# Fitting a helical minibinder to a Bdellovibrio protein

The strands at this site mix aromatic and aliphatic side chains with acids, bases and hydroxyl groups. A binder has to cover the greasy parts without leaving the polar ones cut off from both water and a partner. The target was an organic solvent tolerance-like N-terminal domain-containing protein from Bdellovibrio.

Target sequence: MKKIVALTALLVSVSGLAHADQKLIECRGSILKDMSVSENYTVTLAESGDVRLEGQYKNSRDIVISASADVLQNDGEGLHLEAAKKRMGMVFSKQVLSIDYSSGKGYASDYSAAESLLKPKMVYLDSCTRL

The starting design, a 75-residue minibinder, met the site with helix 1, helix 2 and the loop between them.

Starting sequence: DPFIKALAEFLKDMIRKRAFSPKLIKMSLRSIVRQAFPDDEKAKSYLDQIEAGKTDDEKLEIAEKMADYILEALS

Predicted complex (target, then binder):
Amino acid sequence: MKKIVALTALLVSVSGLAHADQKLIECRGSILKDMSVSENYTVTLAESGDVRLEGQYKNSRDIVISASADVLQNDGEGLHLEAAKKRMGMVFSKQVLSIDYSSGKGYASDYSAAESLLKPKMVYLDSCTRL
Amino acid sequence: DPFIKALAEFLKDMIRKRAFSPKLIKMSLRSIVRQAFPDDEKAKSYLDQIEAGKTDDEKLEIAEKMADYILEALS
């Protein structure tokens, strides 16, 4: 579960400096499961080490996977990242980004204890392509 | 862990609706095993059974059984 260093080290090695954001993946994304209203989404590694899923419009649902995330898979088959924010040993929020490169499908979710766990903020992903 | 339960319930819904590929489902189920059931050999065995399935439908049927097992274990 300590693979975030490998992802960050790879990007630092390629870019030479951790000064610029680096686009990793492009997808179509939607807050609707059926993808009936979709837009372009980008997965970016920020200089902070955060992984950001960002829509093309200002009002898009964006989901951030913090630099402390567990890199549960990062290979030619897919990407699976999970981050949890803890306070005094208790998880207050959890974010997931999961993409299967063979199907091009994925999802991102943001669960918060301050909101209903039954209705996480979702982004459904399709046509994901590594850059 | 209420977040793990919420994820497992979401995955079961996606399995039943055939909305996600077997690989996408398996990736997420593997994450749950690593976080909540790291020493549960039955849970790990389900991951192997999903991979060994011969069709997408067979893989997803096994994945639904795995999701059910996880949800029962969390209840």

However plausible, the structures and binding effects here were all computed, never measured. Each design was built from, and compared with, the best so far, called the reference. Residues belong to the binder unless marked as the target's.

## Helix 2 and the connecting loop

The first design carried S31Y/Q35E, both on helix 2. Ser31 had rested against target His80 and hydrogen-bonded to target Glu82, while Gln35 had bonded to target Glu82 and Lys94. The predicted verdict was strongly destabilizing for binding, and the starting design remained the reference. No reliable pose emerged. Tyrosine may have been too bulky, or the new glutamate may have repelled target Glu82.

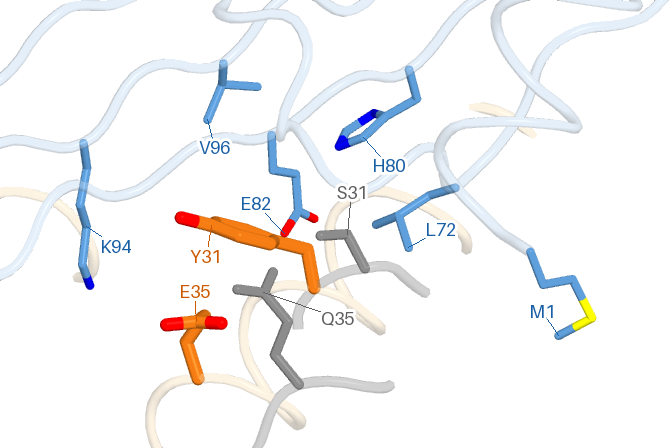
S31Y/Q35E near target His80, Glu82 and Lys94, with old side chains gray, new ones orange and target residues blue. In every panel, a dashed line is a polar contact in that particular model; only those that persist from model to model count as bonds in the text.

L24R changed a helix 2 leucine that had lain against target Ser98, Ile99, Asp100, Lys105, Gly106 and Tyr107. The binder bearing it was predicted to hold the target better, and it became the reference. Arg24 hydrogen-bonded to target Gln73, Ser98 and the Ile99 backbone while packing against target Ile99 and Asp100. The pose shifted, bringing Phe20 onto target Lys105 and breaking the salt bridge between Asp13 and target Lys33. Arginine probably suited this acidic, polar patch because its stem could pack while its positive tip donated hydrogen bonds.

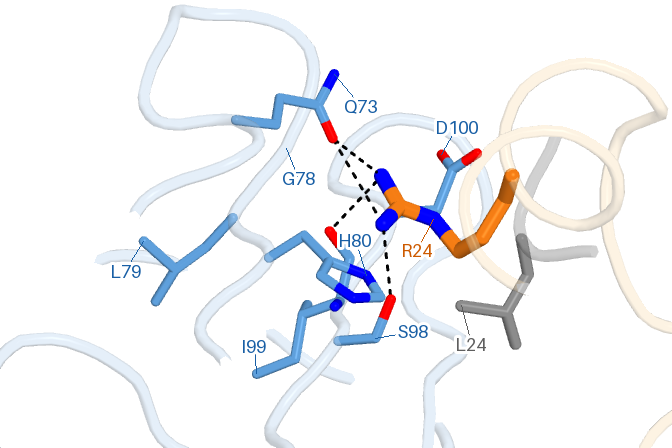
L24R beside target Gln73, Ser98, Ile99 and Asp100.

S21E replaced a loop serine that had only grazed target Asp100. Introduced into the reference, it produced a large predicted loss in binding and was dropped. Glu21 merely brushed target Asp100 and Ser103. Such faint contacts explained little, although an acid next to an aspartate may have been repelled.

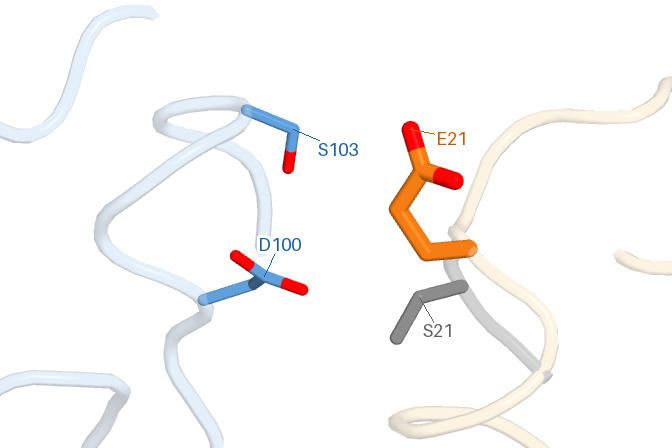
S21E near target Asp100 and Ser103.

R24H/S31K altered both the arginine bonded to target Gln73, Ser98 and Ile99 and the serine bonded to target Glu82. The pair was computed to be highly destabilizing for binding and was not kept. The binder could not be placed with confidence. Histidine lacks arginine's reach and is mostly uncharged, while lysine might have crowded position 31, so either could have been responsible.

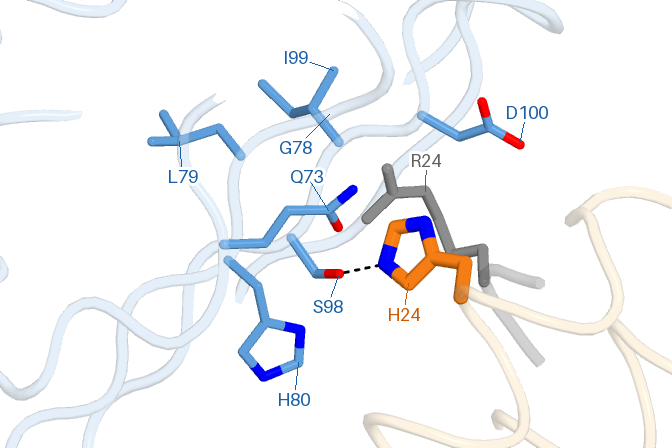
R24H beside target Gln73, Ser98, Ile99 and Asp100.

## Helix 1 and the aromatic surface

I4V/L11M changed two helix 1 residues at the margin: Ile4 had skimmed target Lys94, and Leu11 target Tyr107. This binder was expected to stick far worse than the reference, which stayed in place. Val4 had no lasting contact, Met11 packed on target Tyr107, and the pose shifted, drawing Phe3 and Leu7 onto target Met122 as Phe10 left it. The contacts did not account for so large a loss.

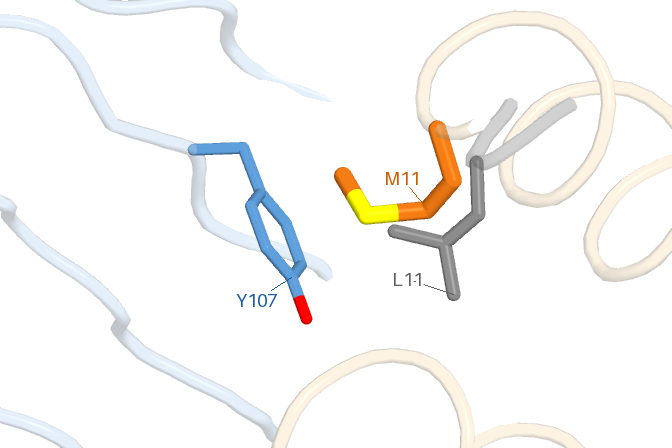
L11M next to target Tyr107.

In P2S/F10W, the outgoing proline had touched target Tyr111, and the phenylalanine target Leu32, Tyr107 and Met122. Together the edits produced a predicted gain in binding, and this design became the reference. Ser2 made no steady contact. Trp10 packed against target Lys33, Tyr107 and Tyr124 and hydrogen-bonded to the backbone of target Gly106, while a shift in pose set Phe3 and Leu7 on target Met122. Tryptophan's broad ring and NH donor, which phenylalanine lacks, offered a plausible explanation, but neither edit was tested alone.

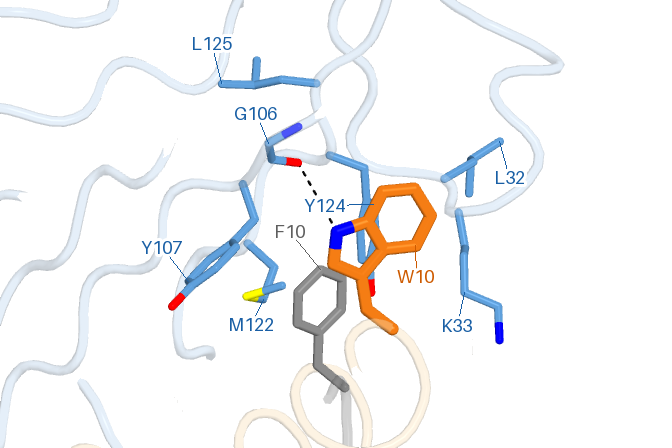
F10W among target Lys33, Gly106, Tyr107 and Tyr124.

F3Y/E9A edited Phe3, nestled against target Ser109, Tyr111, Pro120 and Met122, and Glu9, which scarcely reached target Lys33. The computed verdict was neutral for binding, so the reference stood. Tyr3 kept the same neighbours, and Ala9 remained marginal. The extra hydroxyl apparently found nothing useful to do, and the glutamate seemed to have contributed little.

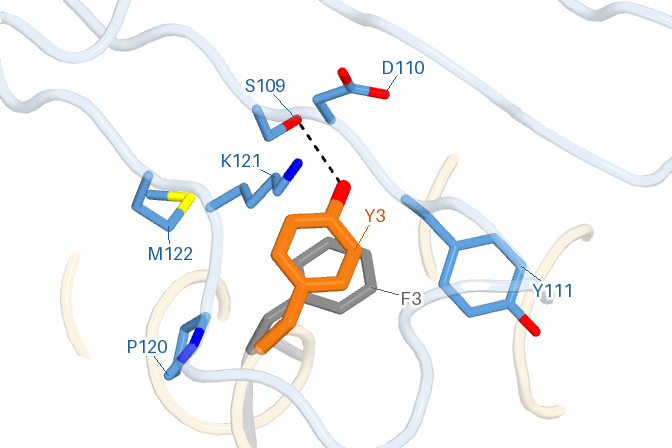
F3Y against target Ser109, Tyr111, Pro120 and Met122.

## The middle of the site, around target Asp100 and Tyr107

K23A/R24H changed neighbours on helix 2. Lys23 had lightly touched target Leu72 and Gln73. Arg24, in the current pose, had formed a salt bridge with target Asp100 and hydrogen bonds to target Gln73, Ser98 and the backbones of Leu79 and Ile99. The resulting binder was predicted to grip much less well and was set aside. Ala23 lost contact. His24 kept much of the hydrogen bonding but neither the salt bridge nor the bond to target Leu79. That suggested charge and reach mattered, though the missing lysine could also have contributed.

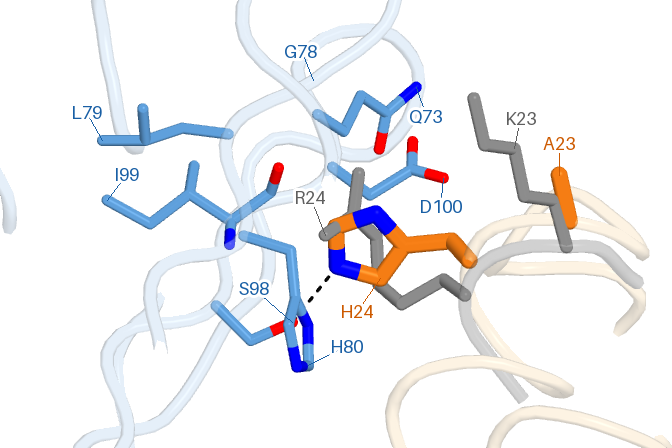
K23A/R24H near target Gln73, Leu79, Ser98 and Asp100.

S28N/S31D replaced two helix 2 serines: Ser28 had packed against and hydrogen-bonded to target Tyr107, and Ser31 had bonded to target Lys94. In the reference, these edits caused a steep predicted drop in binding and were discarded. No dependable pose was found. Asparagine may have overfilled a close contact, or aspartate may have sat too near target Glu82.

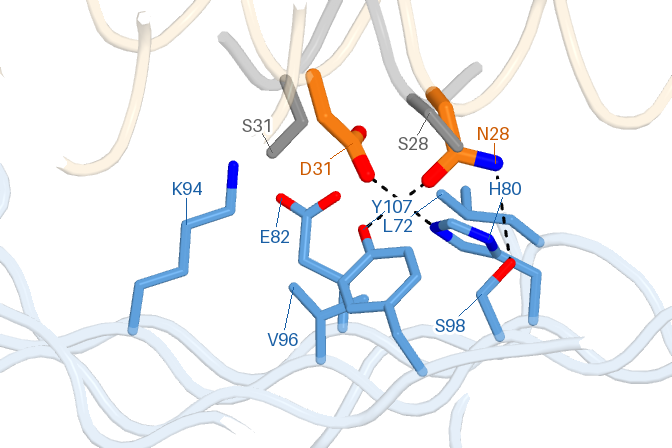
S28N/S31D near target Glu82, Lys94 and Tyr107.

L7D/R24M exchanged the helix 1 leucine lying on target Tyr107 and Met122, along with the arginine paired with target Asp100. The prediction was severely destabilizing for binding, and the reference was unchanged. The model settled on no convincing pose. Pressing a carboxylate against a greasy surface is costly, and methionine cannot supply arginine's polar bonds, so both edits were suspect.

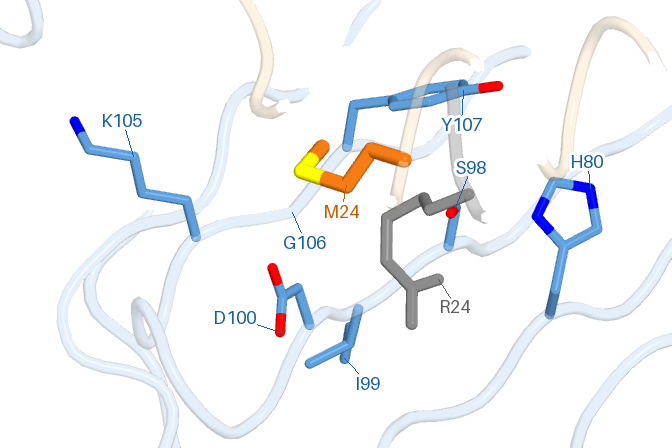
R24M near target Ser98, Ile99 and Asp100.

L7W enlarged that same leucine on target Tyr107 and Met122. The binder bearing it was expected to stick about as well as the reference and was not adopted. Trp7 kept those partners and added target Val96, but the hydrogen bonds from Trp10 to target Gly106 and from Ser31 to target Lys94 disappeared. The extra packing may have been offset by these losses.

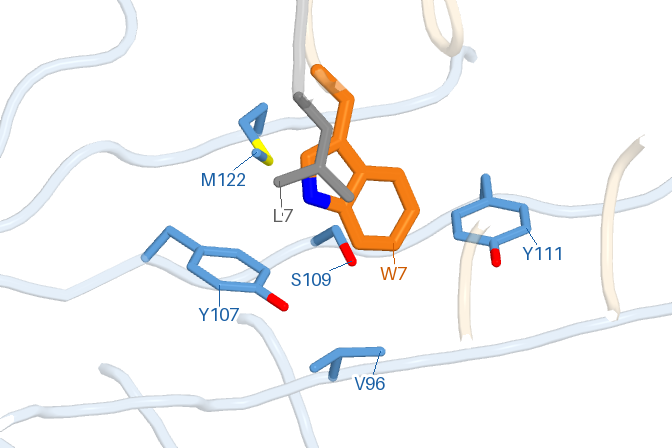
L7W against target Val96, Tyr107 and Met122.

R24E reversed the charge of the residue bridged to target Asp100. It produced a large loss in computed binding and was rejected. No trustworthy pose remained. Glutamate would be expected to repel the aspartate, and it cannot donate hydrogen bonds to backbone carbonyls.

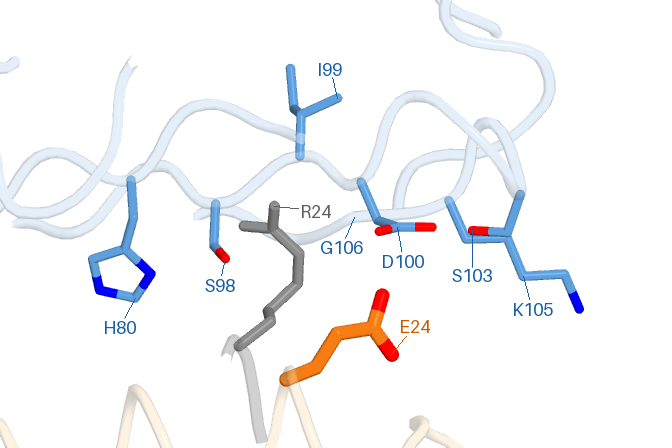
R24E near target Ser98, Ile99 and Asp100.

R24I put a branched hydrocarbon in place of the arginine bonded to target Gln73, Ser98 and Asp100. The modelled verdict was strongly destabilizing for binding, and Arg24 was retained. Ile24 only rested on target Asp100, and Trp10 lost its bond to target Gly106. Isoleucine probably covered the acid without giving it a partner.

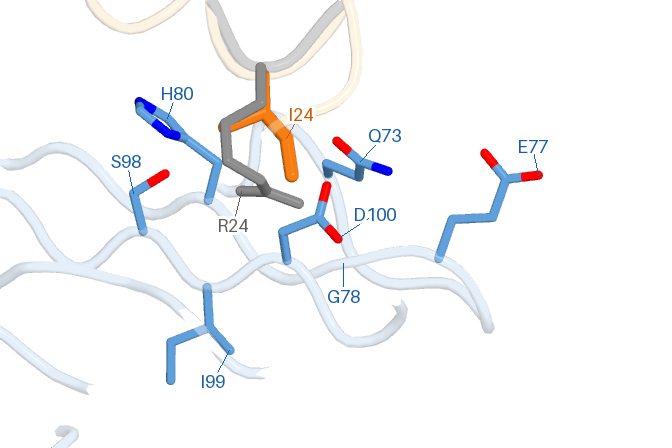
R24I beside target Gln73, Ser98 and Asp100.

## Across the interface, from rim to centre

F3L removed the aromatic ring that had sat against target Ser109, Tyr111, Pro120 and Met122. This binder was predicted to hold on about as well as the reference, which kept Phe3. Leu3 touched the same residues. With tyrosine also tolerated, the spot appeared to need nonpolar bulk more than any particular ring.

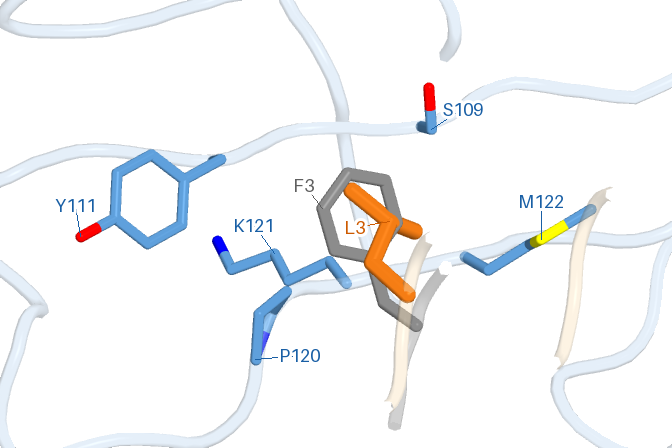
F3L against target Ser109, Tyr111, Pro120 and Met122.

D13E/R24L lengthened Asp13 on helix 1, again salt-bridged to target Lys33, and swapped the arginine at target Asp100 for the original leucine. The combination brought a large predicted loss in binding and was not carried forward. Glu13 hardly reached target Lys33, and Leu24 packed only on target Asp100. The pose shifted, and new salt bridges, from Lys23 to target Glu77 and from Arg34 to target Asp70 and Glu82, apparently failed to make up for the bonds lost.

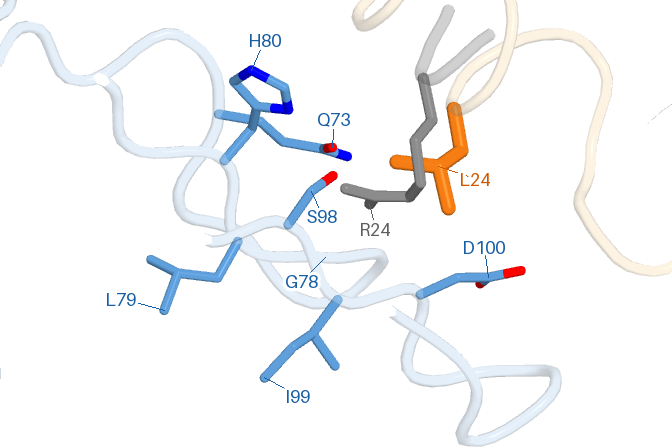
R24L beside target Ser98, Ile99 and Asp100.

A19L/R24Y changed a loop alanine whose backbone had bonded to target Ser103, together with the arginine bridging to target Asp100. The pair was computed to be very destabilizing for binding, leaving the reference as it was. No credible pose was obtained. A rigid, neutral tyrosine was unlikely to reproduce arginine's bonds, though leucine might also have disturbed the loop.

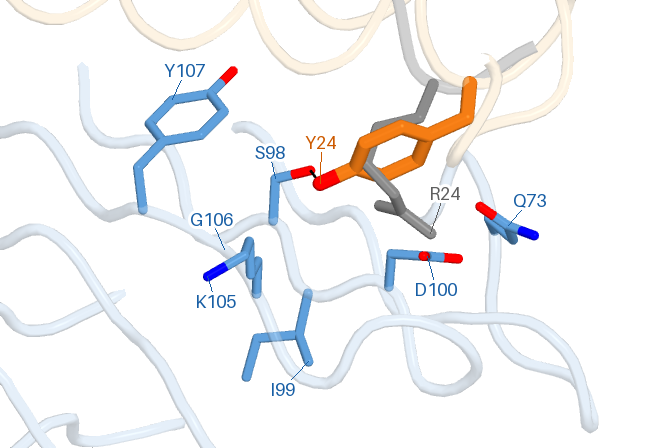
R24Y near target Ser98, Asp100 and Tyr107.

D13E was then made alone, at the aspartate paired with target Lys33. The binder bearing it was expected to stick about as well as the reference, so Asp13 stayed. Glu13 had no persistent target contact. The salt bridge therefore seemed dispensable, which pointed to R24L as the main cause of the loss with D13E/R24L.

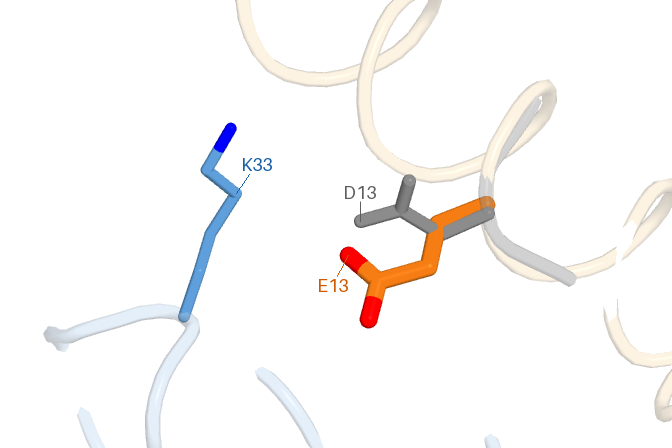
D13E near target Lys33.

S31T/R34I edited the serine bonded to target Lys94 and a helix 2 arginine with no stable target contact. Introduced into the reference, the pair produced no net change in predicted binding and was not taken up. Thr31 bonded to target Glu82 instead, and Ile34 remained unengaged. A small hydroxyl side chain seemed able to serve either charged neighbour.

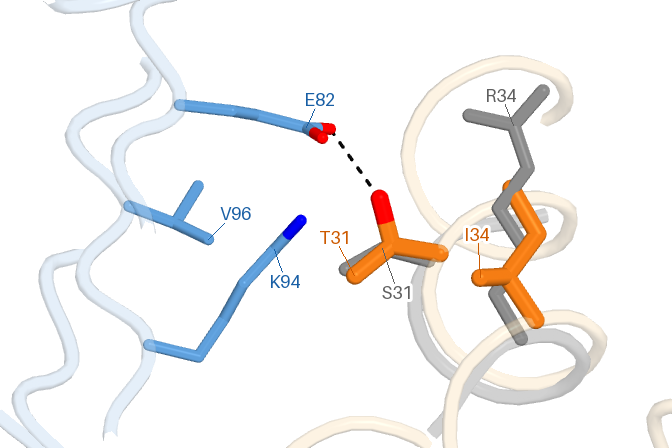
S31T/R34I near target Glu82, Lys94 and Val96.

F20S/S31R replaced the loop phenylalanine spread over target Asp100, Lys105, Gly106 and Tyr107, and the serine bonded to target Lys94. The predicted effect on binding was sharply destabilizing, and the reference stood. The pose could not be assigned reliably. Serine would have given up the ring's broad packing, while arginine may have been too large or too close to target Lys94; the two effects were not separated.

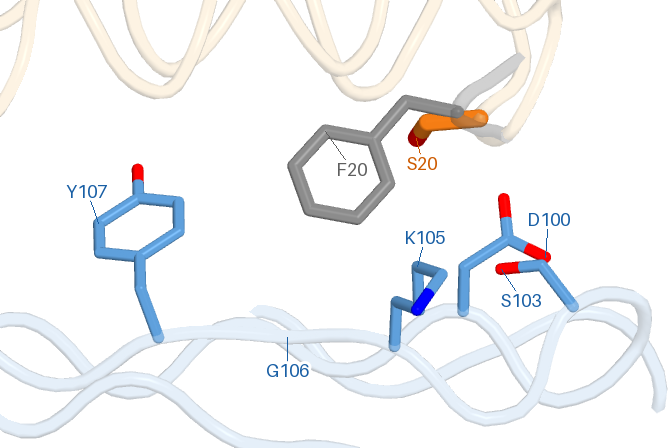
F20S laid onto the earlier design's pose, near target Asp100, Lys105, Gly106 and Tyr107.

## What the target asks of a binder

The best design overall carried P2S/F10W/L24R. It was predicted to bind far better than the starting design, with a confidently modelled interface.

Final sequence: DSFIKALAEWLKDMIRKRAFSPKRIKMSLRSIVRQAFPDDEKAKSYLDQIEAGKTDDEKLEIAEKMADYILEALS

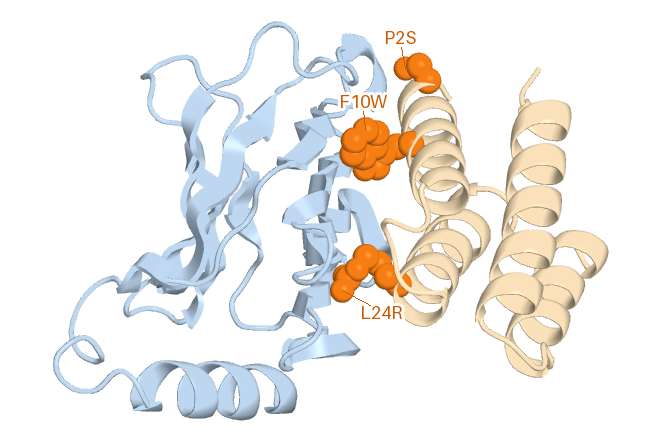
The final complex, with the target pale blue, the binder pale orange and the side chains that differ from the start as orange spheres.

Above all, the predictions favored arginine at position 24, long and positive enough to pair with target Asp100 while bonding to target Gln73, Ser98 and the nearby backbone. Every design that replaced it fared far worse, whether the substitute was acidic, aliphatic or aromatic.

On helix 1, they favored nonpolar side chains at positions 3 and 7, over target Tyr111, Met122 and Tyr107, with no predicted benefit from extra size. They also favored tryptophan at position 10, reaching the target Gly106 backbone, although it arrived together with Ser2. Phe20 covered target Lys105 and Tyr107 from the loop, and small hydroxyl side chains appeared to suit positions 28 and 31.

The predictions argued against acids near target Asp100 and, less firmly because those edits came in pairs, against an acid at position 7 or bulk or charge at position 31. Positions 9, 13 and 34 tolerated the changes tried and seemed to carry little of the interface.